The target is a metallo-beta-lactamase domain-containing protein from Cyanobacteriota.

Target sequence: MNDKIQDQSKDREGNPNHAKRLFSGTKTPGKGLTVSKEPRQVLESVYGFPPNRETLGGTAYLIVENDGNILVDCPPWTDHTKLFLKEQGGVDWFIFTHRQGISQQVRHIQEMFACQLVIQEQEAYLLPDLKVTTFREREEITPHCLLLWTPGFSPGSSCLHYQAWGGVLFTGRHILPNQHGQPLPLRTAKTFHWPRQITSVQSLLDQFTQDTLQFICPGANTGFLRGQGKIKEAYEALKKLDMDELRSVEPGL

Starting minibinder: MSDPDDYTDDELRRHVRDRSKDELIDFIQFRFFPDGRVNKERRAALQKFDREGLIELILRLHREQQQ

Backbone model:
């Protein structure tokens, strides 16, 4: 069964977190303050954190919604991050797209915000001694946010679909920008099963349309986005991929 | 339903040689037992191998998949 996910977020009068969305980082008089220390607004309800050394340069995100705030992967655990998360009203769900989005700070984040941790069941052993909710193929986090299992990069590699702004997909390391900012699966030395990863990309194309997949917020390589923080026209960009050509790509060493 | 890779034995050994024991076990379960489920009994059995044994098991399962 191939159910396409329809965009039900076009009507934004139902967004209850308006007060939370007023927080868009810290306004300080700068002495050349770099963007690398503060979260930046990617969309009205979405913030991206600076690359995190503890997650091998990964990018985490916060979705601010009246139904609750969702933290996607581990951000740098700095005083800037702690203050920002408190100013946004905390974290209600802490979800992980893949094992490289996990840092040693997960326990501290859970203790500070009492957030519910959600991870695909095959990755859950990587969070020992923590209370986690697991899922197999799909997990509805809120009415607007759906976790989808997209295996290949790792056994439990997953994407979060946020049903707003024409559809925002948080892809972890399943789909990444190349140096030109174009989204595609990238075969690396850490990839568990490349053909499976390509099949998972195709499955996303089968489930979405241009009206339900407008943006990708990748979980790494965000420097290639040149400050944009997201990839737009995401469905169209993925639809252009030649899956047969991708299957022949040699592993990275 | 997973497609087998075209690795030679040497290529596959290089691909997995630097992975931790836990990752080798994950690799075995994900690649050769693709039911998408956590299997605690199989994991416990695989924990009895050392890293070199897990790598040799990977190569054996790969060859069996290629027949």
């Amino acid at each position: 069964m191939n159910d396409k996910i329809q965009d039900q977020s076009k009507d934004r009068e139902g967004n209850p977190n308006h007060a939370k969305r007023l927080f868009s980082g810290t306004k300080t008089p700068g002495k050349g303050l770099t963007v690398s220390k503060e979260p930046r607004q990617v969309l009205e309800s979405v913030y991206g954190f600076p690359p995190n050394r503890e997650t091998l340069g990964g990018t985490a995100y916060l979705i601010v919604e009246n139904d609750g705030n969702i933290l996607v992967d581990c951000p740098p655990w700095t005083d800037h991050t702690k203050l920002f998360l408190k100013e946004q009203g905390g974290v209600d769900w802490f979800i992980f797209t893949h094992r490289q989005g996990i840092s040693q700070q997960v326990r501290h984040i859970q203790e500070m915000f009492a957030c519910q941790l959600v991870i695909q069941e095959q990755e859950a052993y990587l969070l020992p001694d923590l209370k986690v909710t697991t899922f197999r193929e799909r997990e509805e986090i809120t009415p607007h946010c759906l976790l989808l299992w997209t295996p290949g990069f790792s056994p439990g590699s997953s994407c979060l679909h946020y049903q707003a702004w024409g559809g925002v997909l948080f892809t972890g390391r399943h789909i990444l920008p190349n140096q030109h900012g174009q989204p595609l699966p990238l075969r690396t030395a850490k990839t568990f099963h490349w053909p499976r990863q390509i099949t998972s990309v195709q499955s996303l194309l089968d489930q979405f349309t241009q009206d339900t997949l407008q943006f990708i917020c990748p979980g790494a390589n965000t420097g290639f986005l040149r400050g944009q923080g997201k990839i737009k026209e995401a469905y169209e960009a993925l639809k252009k991929l030649d899956m047969d050509e991708l299957r022949s790509v040699e592993p990275g060493l | 339903m997973s497609d087998p890779d075209d690795y030679t034995d040497d290529e596959l050994r290089r691909h997995v040689r630097d992975r931790s024991k836990d990752e080798l076990i994950d690799f075995i379960q994900f690649r050769f037992f693709p039911d998408g489920r956590v299997n605690k009994e199989r994991r416990a059995a695989l924990q009895k191998f050392d890293r070199e044994g897990l790598i040799e098991l990977i190569l054996r399962l790969h060859r069996e998949q290629q027949q």

Every structure and binding outcome here is a computed prediction, and none has been measured.

## Trial 1

Where does a binder with histidine 15 to isoleucine, arginine 19 to tryptophan, glycine 36 to proline and valine 38 to proline land relative to its parent, the best design so far? His15 and Arg19 hydrogen-bond to the target's backbone at Thr191, Arg19 also at Ala189. Gly36 makes little contact, and Val38 meets target Glu121 and Gln122.

It is predicted to land below. The pose changes, Ile15 and Trp19 settle against target Phe192, and Pro38 has no stable contact. Losing the backbone hydrogen bonds may unseat the binder, though no single mutation can be blamed.

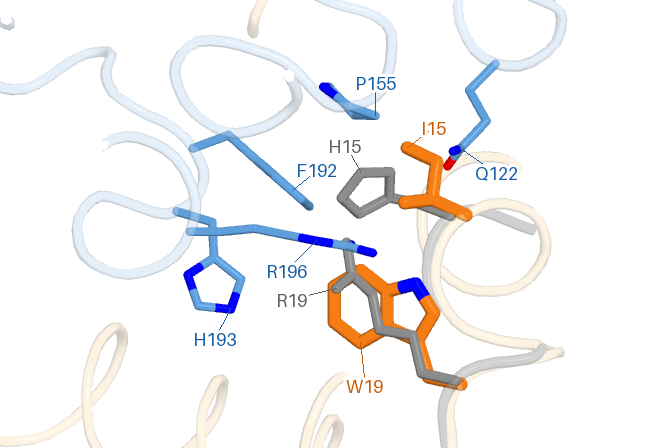
Binder Trp19 and Ile15 (orange) and the overlaid old side chains (gray) are shown with target Pro155, Phe192 and His193 (blue). Throughout, dashed lines are the polar contacts of just the one model drawn; a bond that most other predictions lack is treated as absent in the text.

## Trial 2

Does phenylalanine 30 to leucine cost the binder affinity? The ring, on helix 2, rests against target Pro151, Gly152, Pro155, Phe192, His193 and Arg196.

No, predicted affinity is about preserved. Leucine keeps only Pro155 and His193, but apparently supplies enough hydrophobic packing.

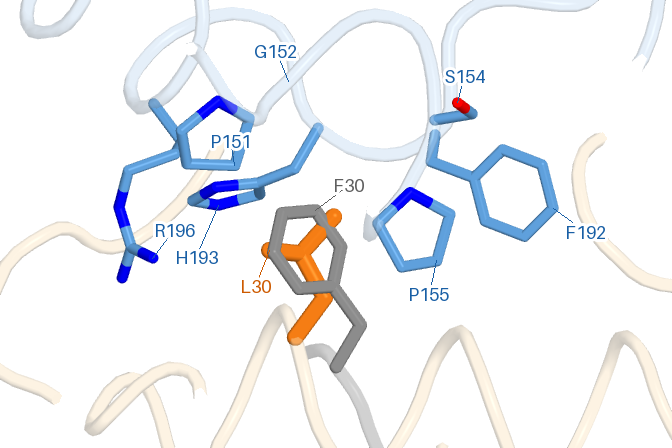
Binder phenylalanine 30 to leucine is shown with target Pro155, Phe192 and His193.

## Trial 3

What does arginine 31 to asparagine do to affinity? This helix 2 residue lies against target His193.

It raises predicted affinity, and the variant becomes the parent. Asn31 keeps that contact and hydrogen-bonds to the backbone of target Phe192, while binder Asp5 gains a bond to the backbone of target Trp194. A short amide probably suits this close approach better than a long, flexible arginine.

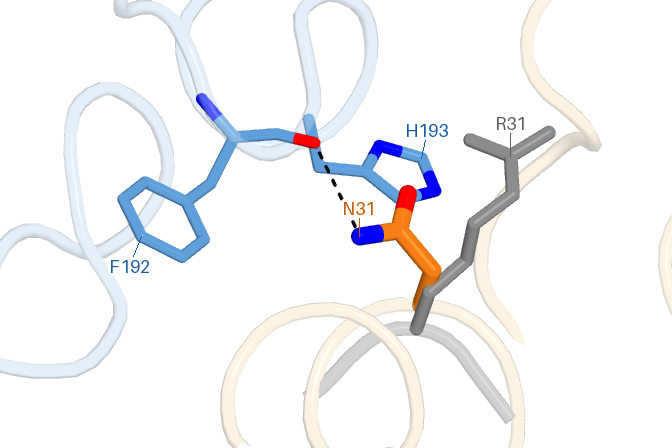
Binder arginine 31 to asparagine is shown with target Phe192 and His193.

## Trial 4

Could glutamine 65 to alanine boost binding? Gln65, on the binder's helix 4, has no lasting contact with the target.

No, it is predicted to reduce binding. Alanine makes no stable contact either. Binder Asp5 loses its bond to target Trp194, but the contacts do not explain how.

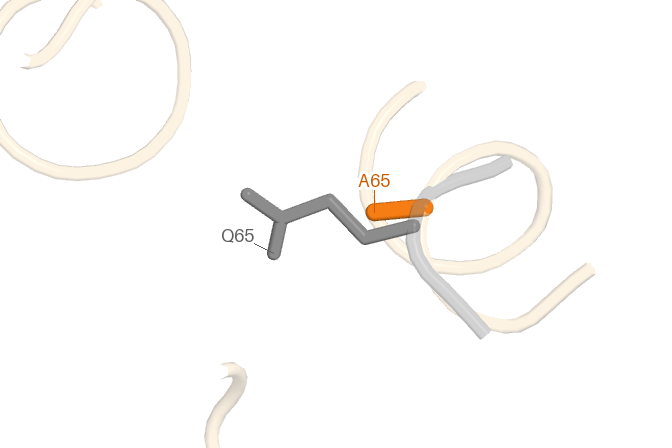
Binder glutamine 65 to alanine is shown with no target residue close enough to draw.

## Trial 5

How does the binder compare with the parent after aspartate 6 to serine, histidine 15 to phenylalanine, aspartate 26 to glycine and glycine 36 to arginine? Asp6 and Asp26 form salt bridges with target Arg187 and Arg99, respectively. His15 bonds to the target's backbone, and Gly36 grazes its Trp149.

It is predicted to fall far below, with no reliable pose. Removing two salt bridges and the histidine's hydrogen bonds at once is a plausible cause.

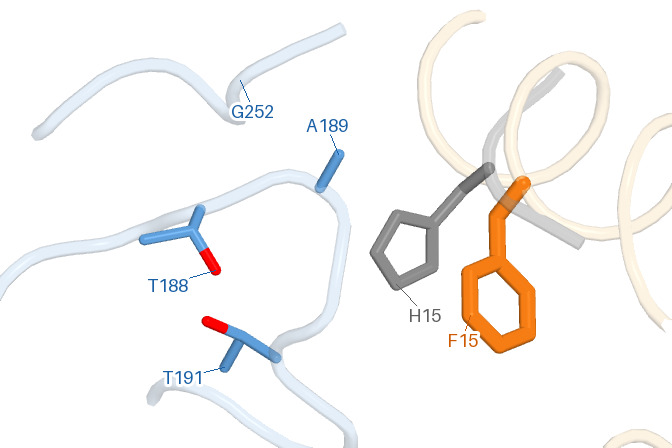
Binder histidine 15 to phenylalanine is overlaid on the parent's pose near target Ala189 and Thr191.

## Trial 6

Is affinity lost with histidine 15 to tyrosine? From the binder's helix 1, His15 bonds to the backbone of target Ala189 and Thr191.

Yes, predicted affinity drops sharply. Tyrosine keeps only the Thr191 bond, and binder Asp5 loses target Arg187 and Trp194. In this parent, the longer side chain may shift the binder's N-terminal loop.

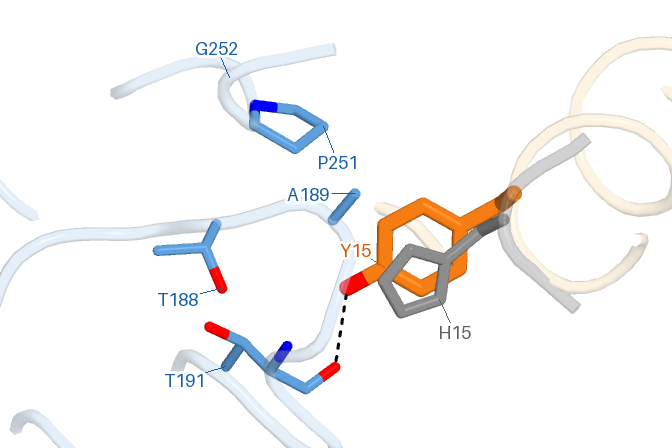
Binder histidine 15 to tyrosine is shown with target Thr188, Ala189 and Thr191.

## Trial 7

What happens to affinity with arginine 14 to glutamate, phenylalanine 30 to tryptophan, proline 34 to valine and arginine 43 to tryptophan? Binder Phe30 sits between target Pro155 and His193, while the other three only brush the target.

Predicted affinity falls steeply, and the model cannot place the binder with confidence. Tryptophan may be too bulky at position 30, but its effect is not isolated.

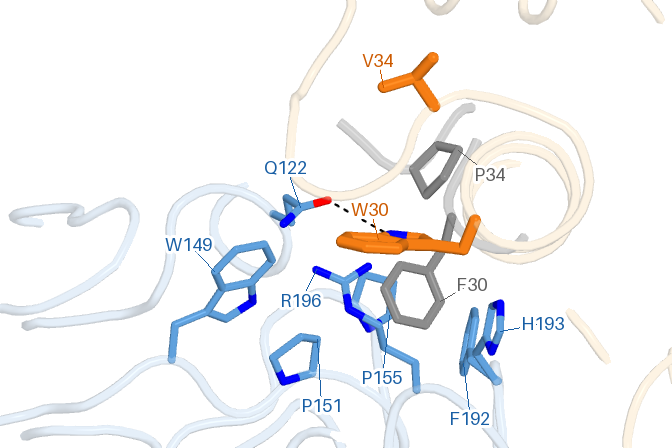
Binder phenylalanine 30 to tryptophan and proline 34 to valine are shown with target Pro155, His193 and Arg196.

## Trial 8

Could arginine 37 to leucine strengthen binding? This binder loop residue lies against target Arg136, which has the same charge.

No, predicted binding stays about level. Leu37 touches target Gln122 and Pro155, and its backbone bonds to Gln122. Any relief from repulsion may be offset as binder Asp22 loses target Tyr125 and binder Val38 loses target Gln122.

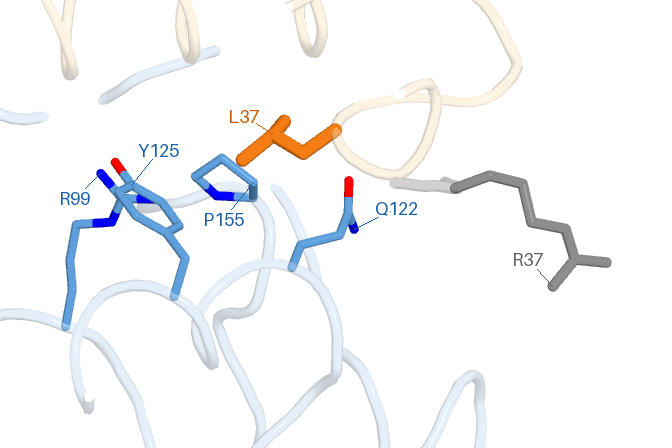
Binder arginine 37 to leucine is shown with the parent overlaid, near target Gln122 and Pro155.

## Trial 9

Where does phenylalanine 30 to isoleucine leave the binder relative to the parent? The ring spans the target's Pro151–Pro155 loop, Phe192, His193 and Arg196.

Far below it, by prediction. Ile30 retains target Pro155, Phe192 and His193, but binder Ser2 and Asp5 lose contacts. Since leucine is tolerated in trial 2, shape may matter more than size: isoleucine branches next to the backbone and suits a helix less well.

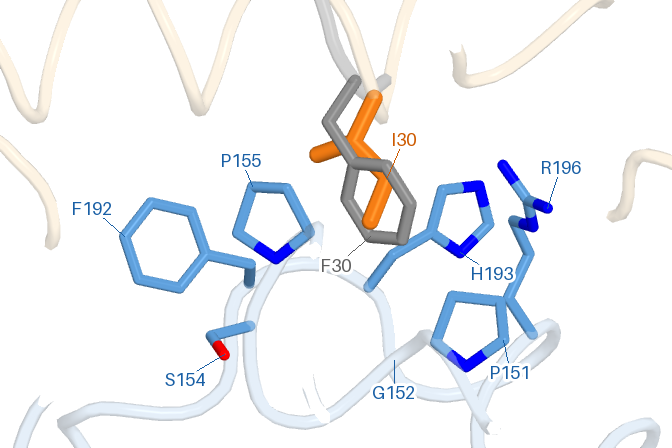
Binder phenylalanine 30 to isoleucine is shown with target Pro155, Phe192 and His193.

## Trial 10

Does the binder lose affinity with proline 34 to leucine? Pro34, in the loop after helix 2, just reaches target Arg196.

Yes, a loss is predicted. Leucine finds no stable contact, so proline's value may lie in stiffening the loop.

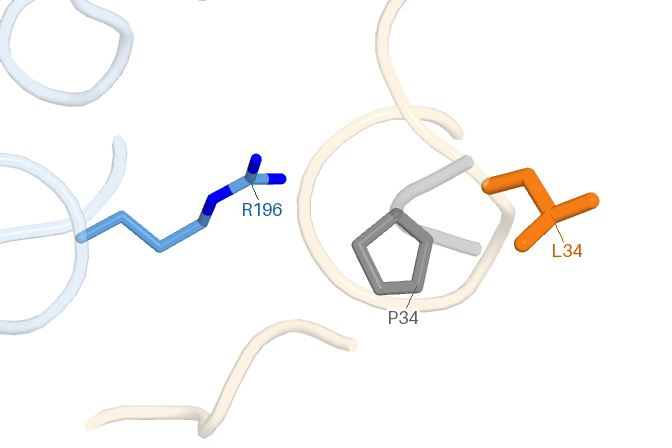
Binder proline 34 to leucine is shown with target Arg196.

## Trial 11

What does aspartate 26 to asparagine do to affinity? Asp26, on the binder's helix 2, forms a salt bridge with target Arg99 and a hydrogen bond with target Tyr125.

It greatly lowers predicted affinity, leaving no trustworthy pose. Asparagine has nearly the same shape but is neutral, which points to the charge facing Arg99 as an anchor.

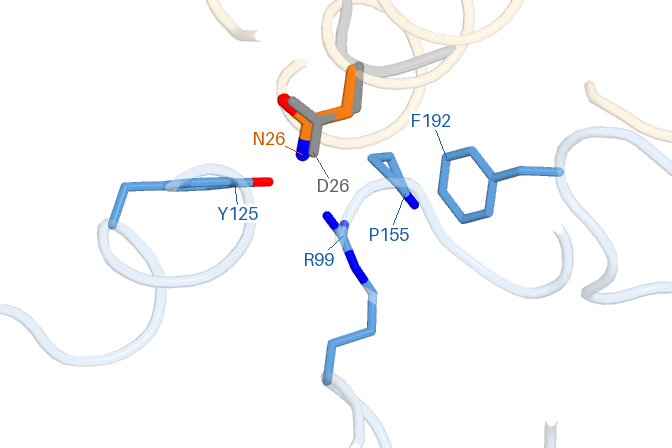
Binder aspartate 26 to asparagine is overlaid on the parent's pose near target Arg99 and Tyr125.

## Trial 12

Could arginine 19 to leucine, aspartate 22 to glutamate, valine 38 to glutamate and arginine 43 to glutamine boost binding? Binder Arg19 bonds to the target's backbone, Val38 rests on target Glu121 and Gln122, and Asp22 and, faintly, Arg43 touch target Tyr125.

No, predicted binding is much reduced and the pose is uncertain. Leu19 cannot make arginine's hydrogen bonds, and Glu38 may repel target Glu121. Either could contribute.

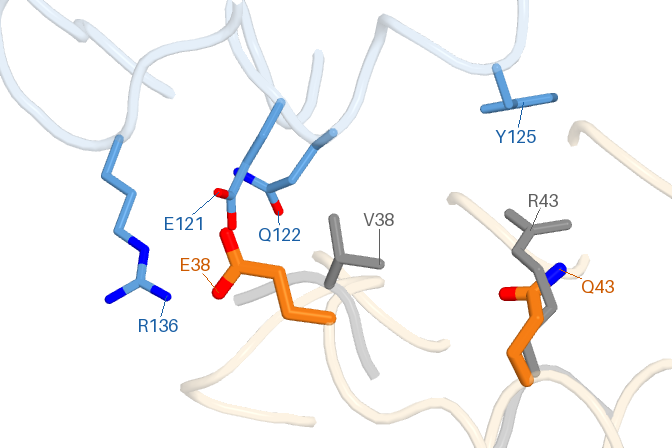
Binder valine 38 to glutamate and arginine 43 to glutamine are overlaid on the parent's pose near target Glu121, Gln122 and Tyr125.

## Trial 13

Where does a binder with aspartate 3 to glutamate, aspartate 5 to histidine, phenylalanine 30 to isoleucine and valine 38 to tyrosine land? Asp3 and Asp5 pair with target Arg247 and Arg187, respectively. Phe30 occupies its patch by target Pro155, and Val38 meets target Glu121 and Gln122.

It is predicted to land far below the parent. Tyr38 keeps valine's partners, but both salt bridges vanish and Ile30 touches only target His193. Trial 9 suggests that isoleucine alone could account for much of this.

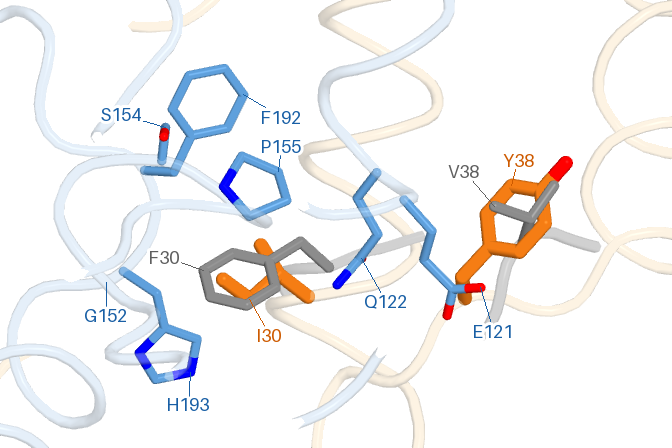
Binder phenylalanine 30 to isoleucine and valine 38 to tyrosine are shown with target Glu121, Gln122 and His193.

## Trial 14

Do serine 2 to alanine, aspartate 5 to glycine, aspartate 6 to leucine and arginine 37 to glutamate cost affinity? Both binder aspartates pair with target Arg187, Ser2 touches target Arg196, and Arg37 adjoins target Arg136.

Yes, the predicted loss is large, and no dependable pose emerges. Glu37 might complement Arg136, but stripping both acidic partners from Arg187 may outweigh any benefit.

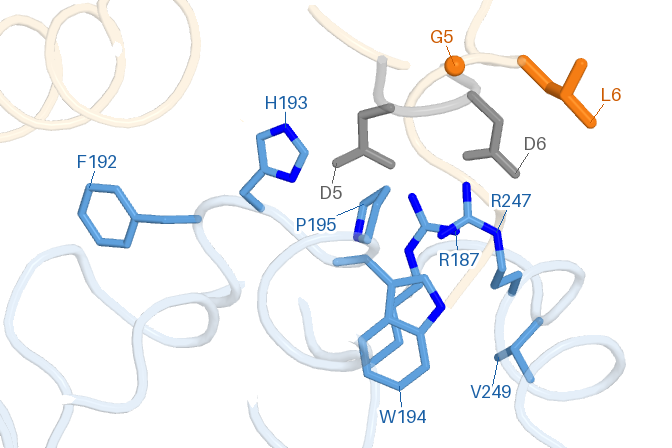
Binder aspartate 5 to glycine and aspartate 6 to leucine are overlaid on the parent's pose near target Arg187, Trp194 and Pro195.

## Trial 15

How do aspartate 26 to alanine, asparagine 31 to phenylalanine, glycine 36 to isoleucine and arginine 37 to leucine change affinity? Binder Asp26 holds target Arg99 and Tyr125, and Asn31 bonds to target Phe192. Gly36 skims target Trp149, and Arg37 lies by target Arg136.

They lower predicted affinity severely, and the binder's placement is unresolved. Given trial 11, losing the charge at position 26 may be enough.

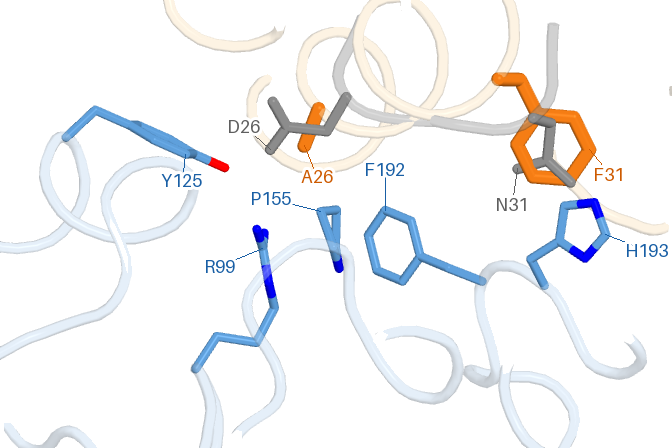
Binder aspartate 26 to alanine and asparagine 31 to phenylalanine are shown with target Arg99, Tyr125 and Phe192.

## Trial 16

Could glutamate 23 to alanine, aspartate 26 to glutamate, phenylalanine 27 to tyrosine and arginine 43 to serine improve binding? Binder Asp26 pairs with target Arg99, Phe27 leans on target Phe192, and the other two lightly touch target Tyr125.

No, binding is predicted to be far weaker, without a reliable pose. Glu26 keeps the charge, so reach may also matter there, although the other mutations could be responsible.

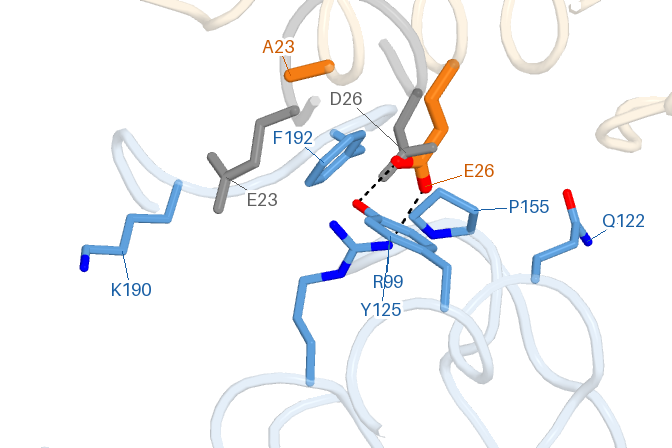
Binder aspartate 26 to glutamate and glutamate 23 to alanine are shown with target Arg99, Tyr125 and Lys190.

## Trial 17

Where does a binder with histidine 15 to tyrosine, arginine 19 to tryptophan, glycine 36 to aspartate and valine 38 to proline land relative to the parent? His15 and Arg19 bond to the backbone of target Ala189 and Thr191. Gly36 grazes target Glu121, Gln122 and Trp149, and Val38 rests on the first two.

It is predicted to land above, and it becomes the parent. Tyr15 bonds to the backbone of target Thr188 and Thr191, Trp19 lies against target Lys190 and Phe192, and Pro38 keeps valine's partners. Asp36 forms a salt bridge with target Arg196 and a backbone hydrogen bond with target Gln122. Binder Glu23 also pairs with target Lys190, and binder Tyr7 bonds to target Arg187 as Asp5 lets go.

The mutations probably depend on their context, since Tyr15 alone fares much worse in trial 6, and Trp19 and Pro38 both appear in trial 1's setback. The new salt bridges may help, but no one mutation can take the credit.

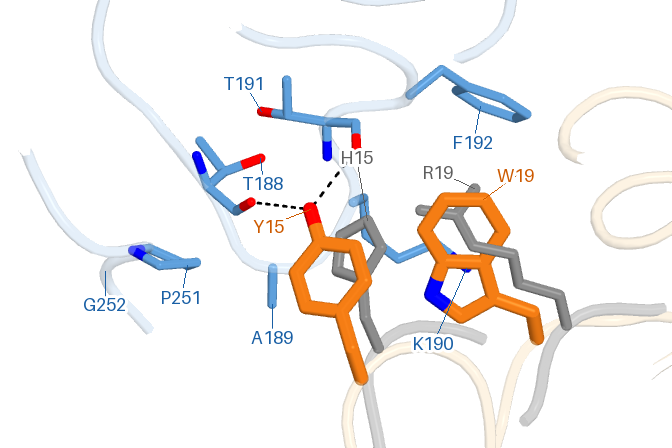
Binder histidine 15 to tyrosine and arginine 19 to tryptophan are shown with target Thr188, Lys190, Thr191 and Phe192.

## Trial 18

Does methionine 1 to glutamine cost affinity? The binder's first residue only brushes target Pro195.

Yes, predicted affinity falls a long way. Glutamine has no stable contact, and binder Asp36 and Phe30 lose target Gln122 and Ser154, respectively. These small changes do not explain so large a drop.

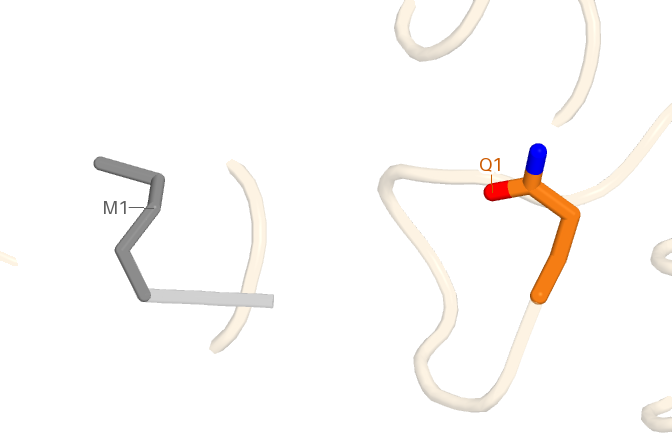
Binder methionine 1 to glutamine is shown with the parent overlaid and no target residue close enough to draw.

## What the target wants

The best design is that of trial 17, which also carries Asn31 from trial 3. It is predicted to bind far better than the starting design, with a confidently modelled interface.

Final minibinder: MSDPDDYTDDELRRYVRDWSKDELIDFIQFNFFPDDRPNKERRAALQKFDREGLIELILRLHREQQQ

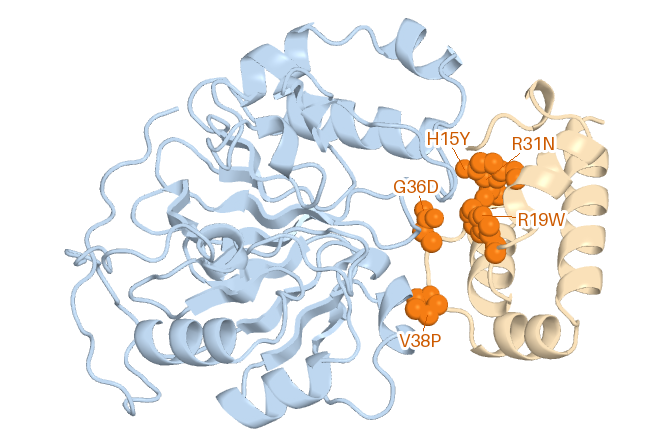
The final complex shows the target in pale blue, the binder in pale orange and the side chains changed from the start as orange spheres.

The predictions favor an interface centered on the binder's helix 2. They call for aspartate at 26 against target Arg99 and Tyr125, phenylalanine at 30 against target Pro155 and His193 (leucine is tolerated in the starting design), and a short amide at 31 for the backbone of target Phe192. Around this core, they favor binder Tyr15, Trp19, Asp36 and Pro38 as a set, with the aromatic rings along the target's Thr188–Phe192 loop and the aspartate facing its Arg196.

They argue against removing the charge at binder position 26, placing isoleucine at 30 or introducing Tyr15 alone. They also favor keeping binder Met1, Pro34 and Gln65, whose replacement weakens predicted binding even though they make little or no contact.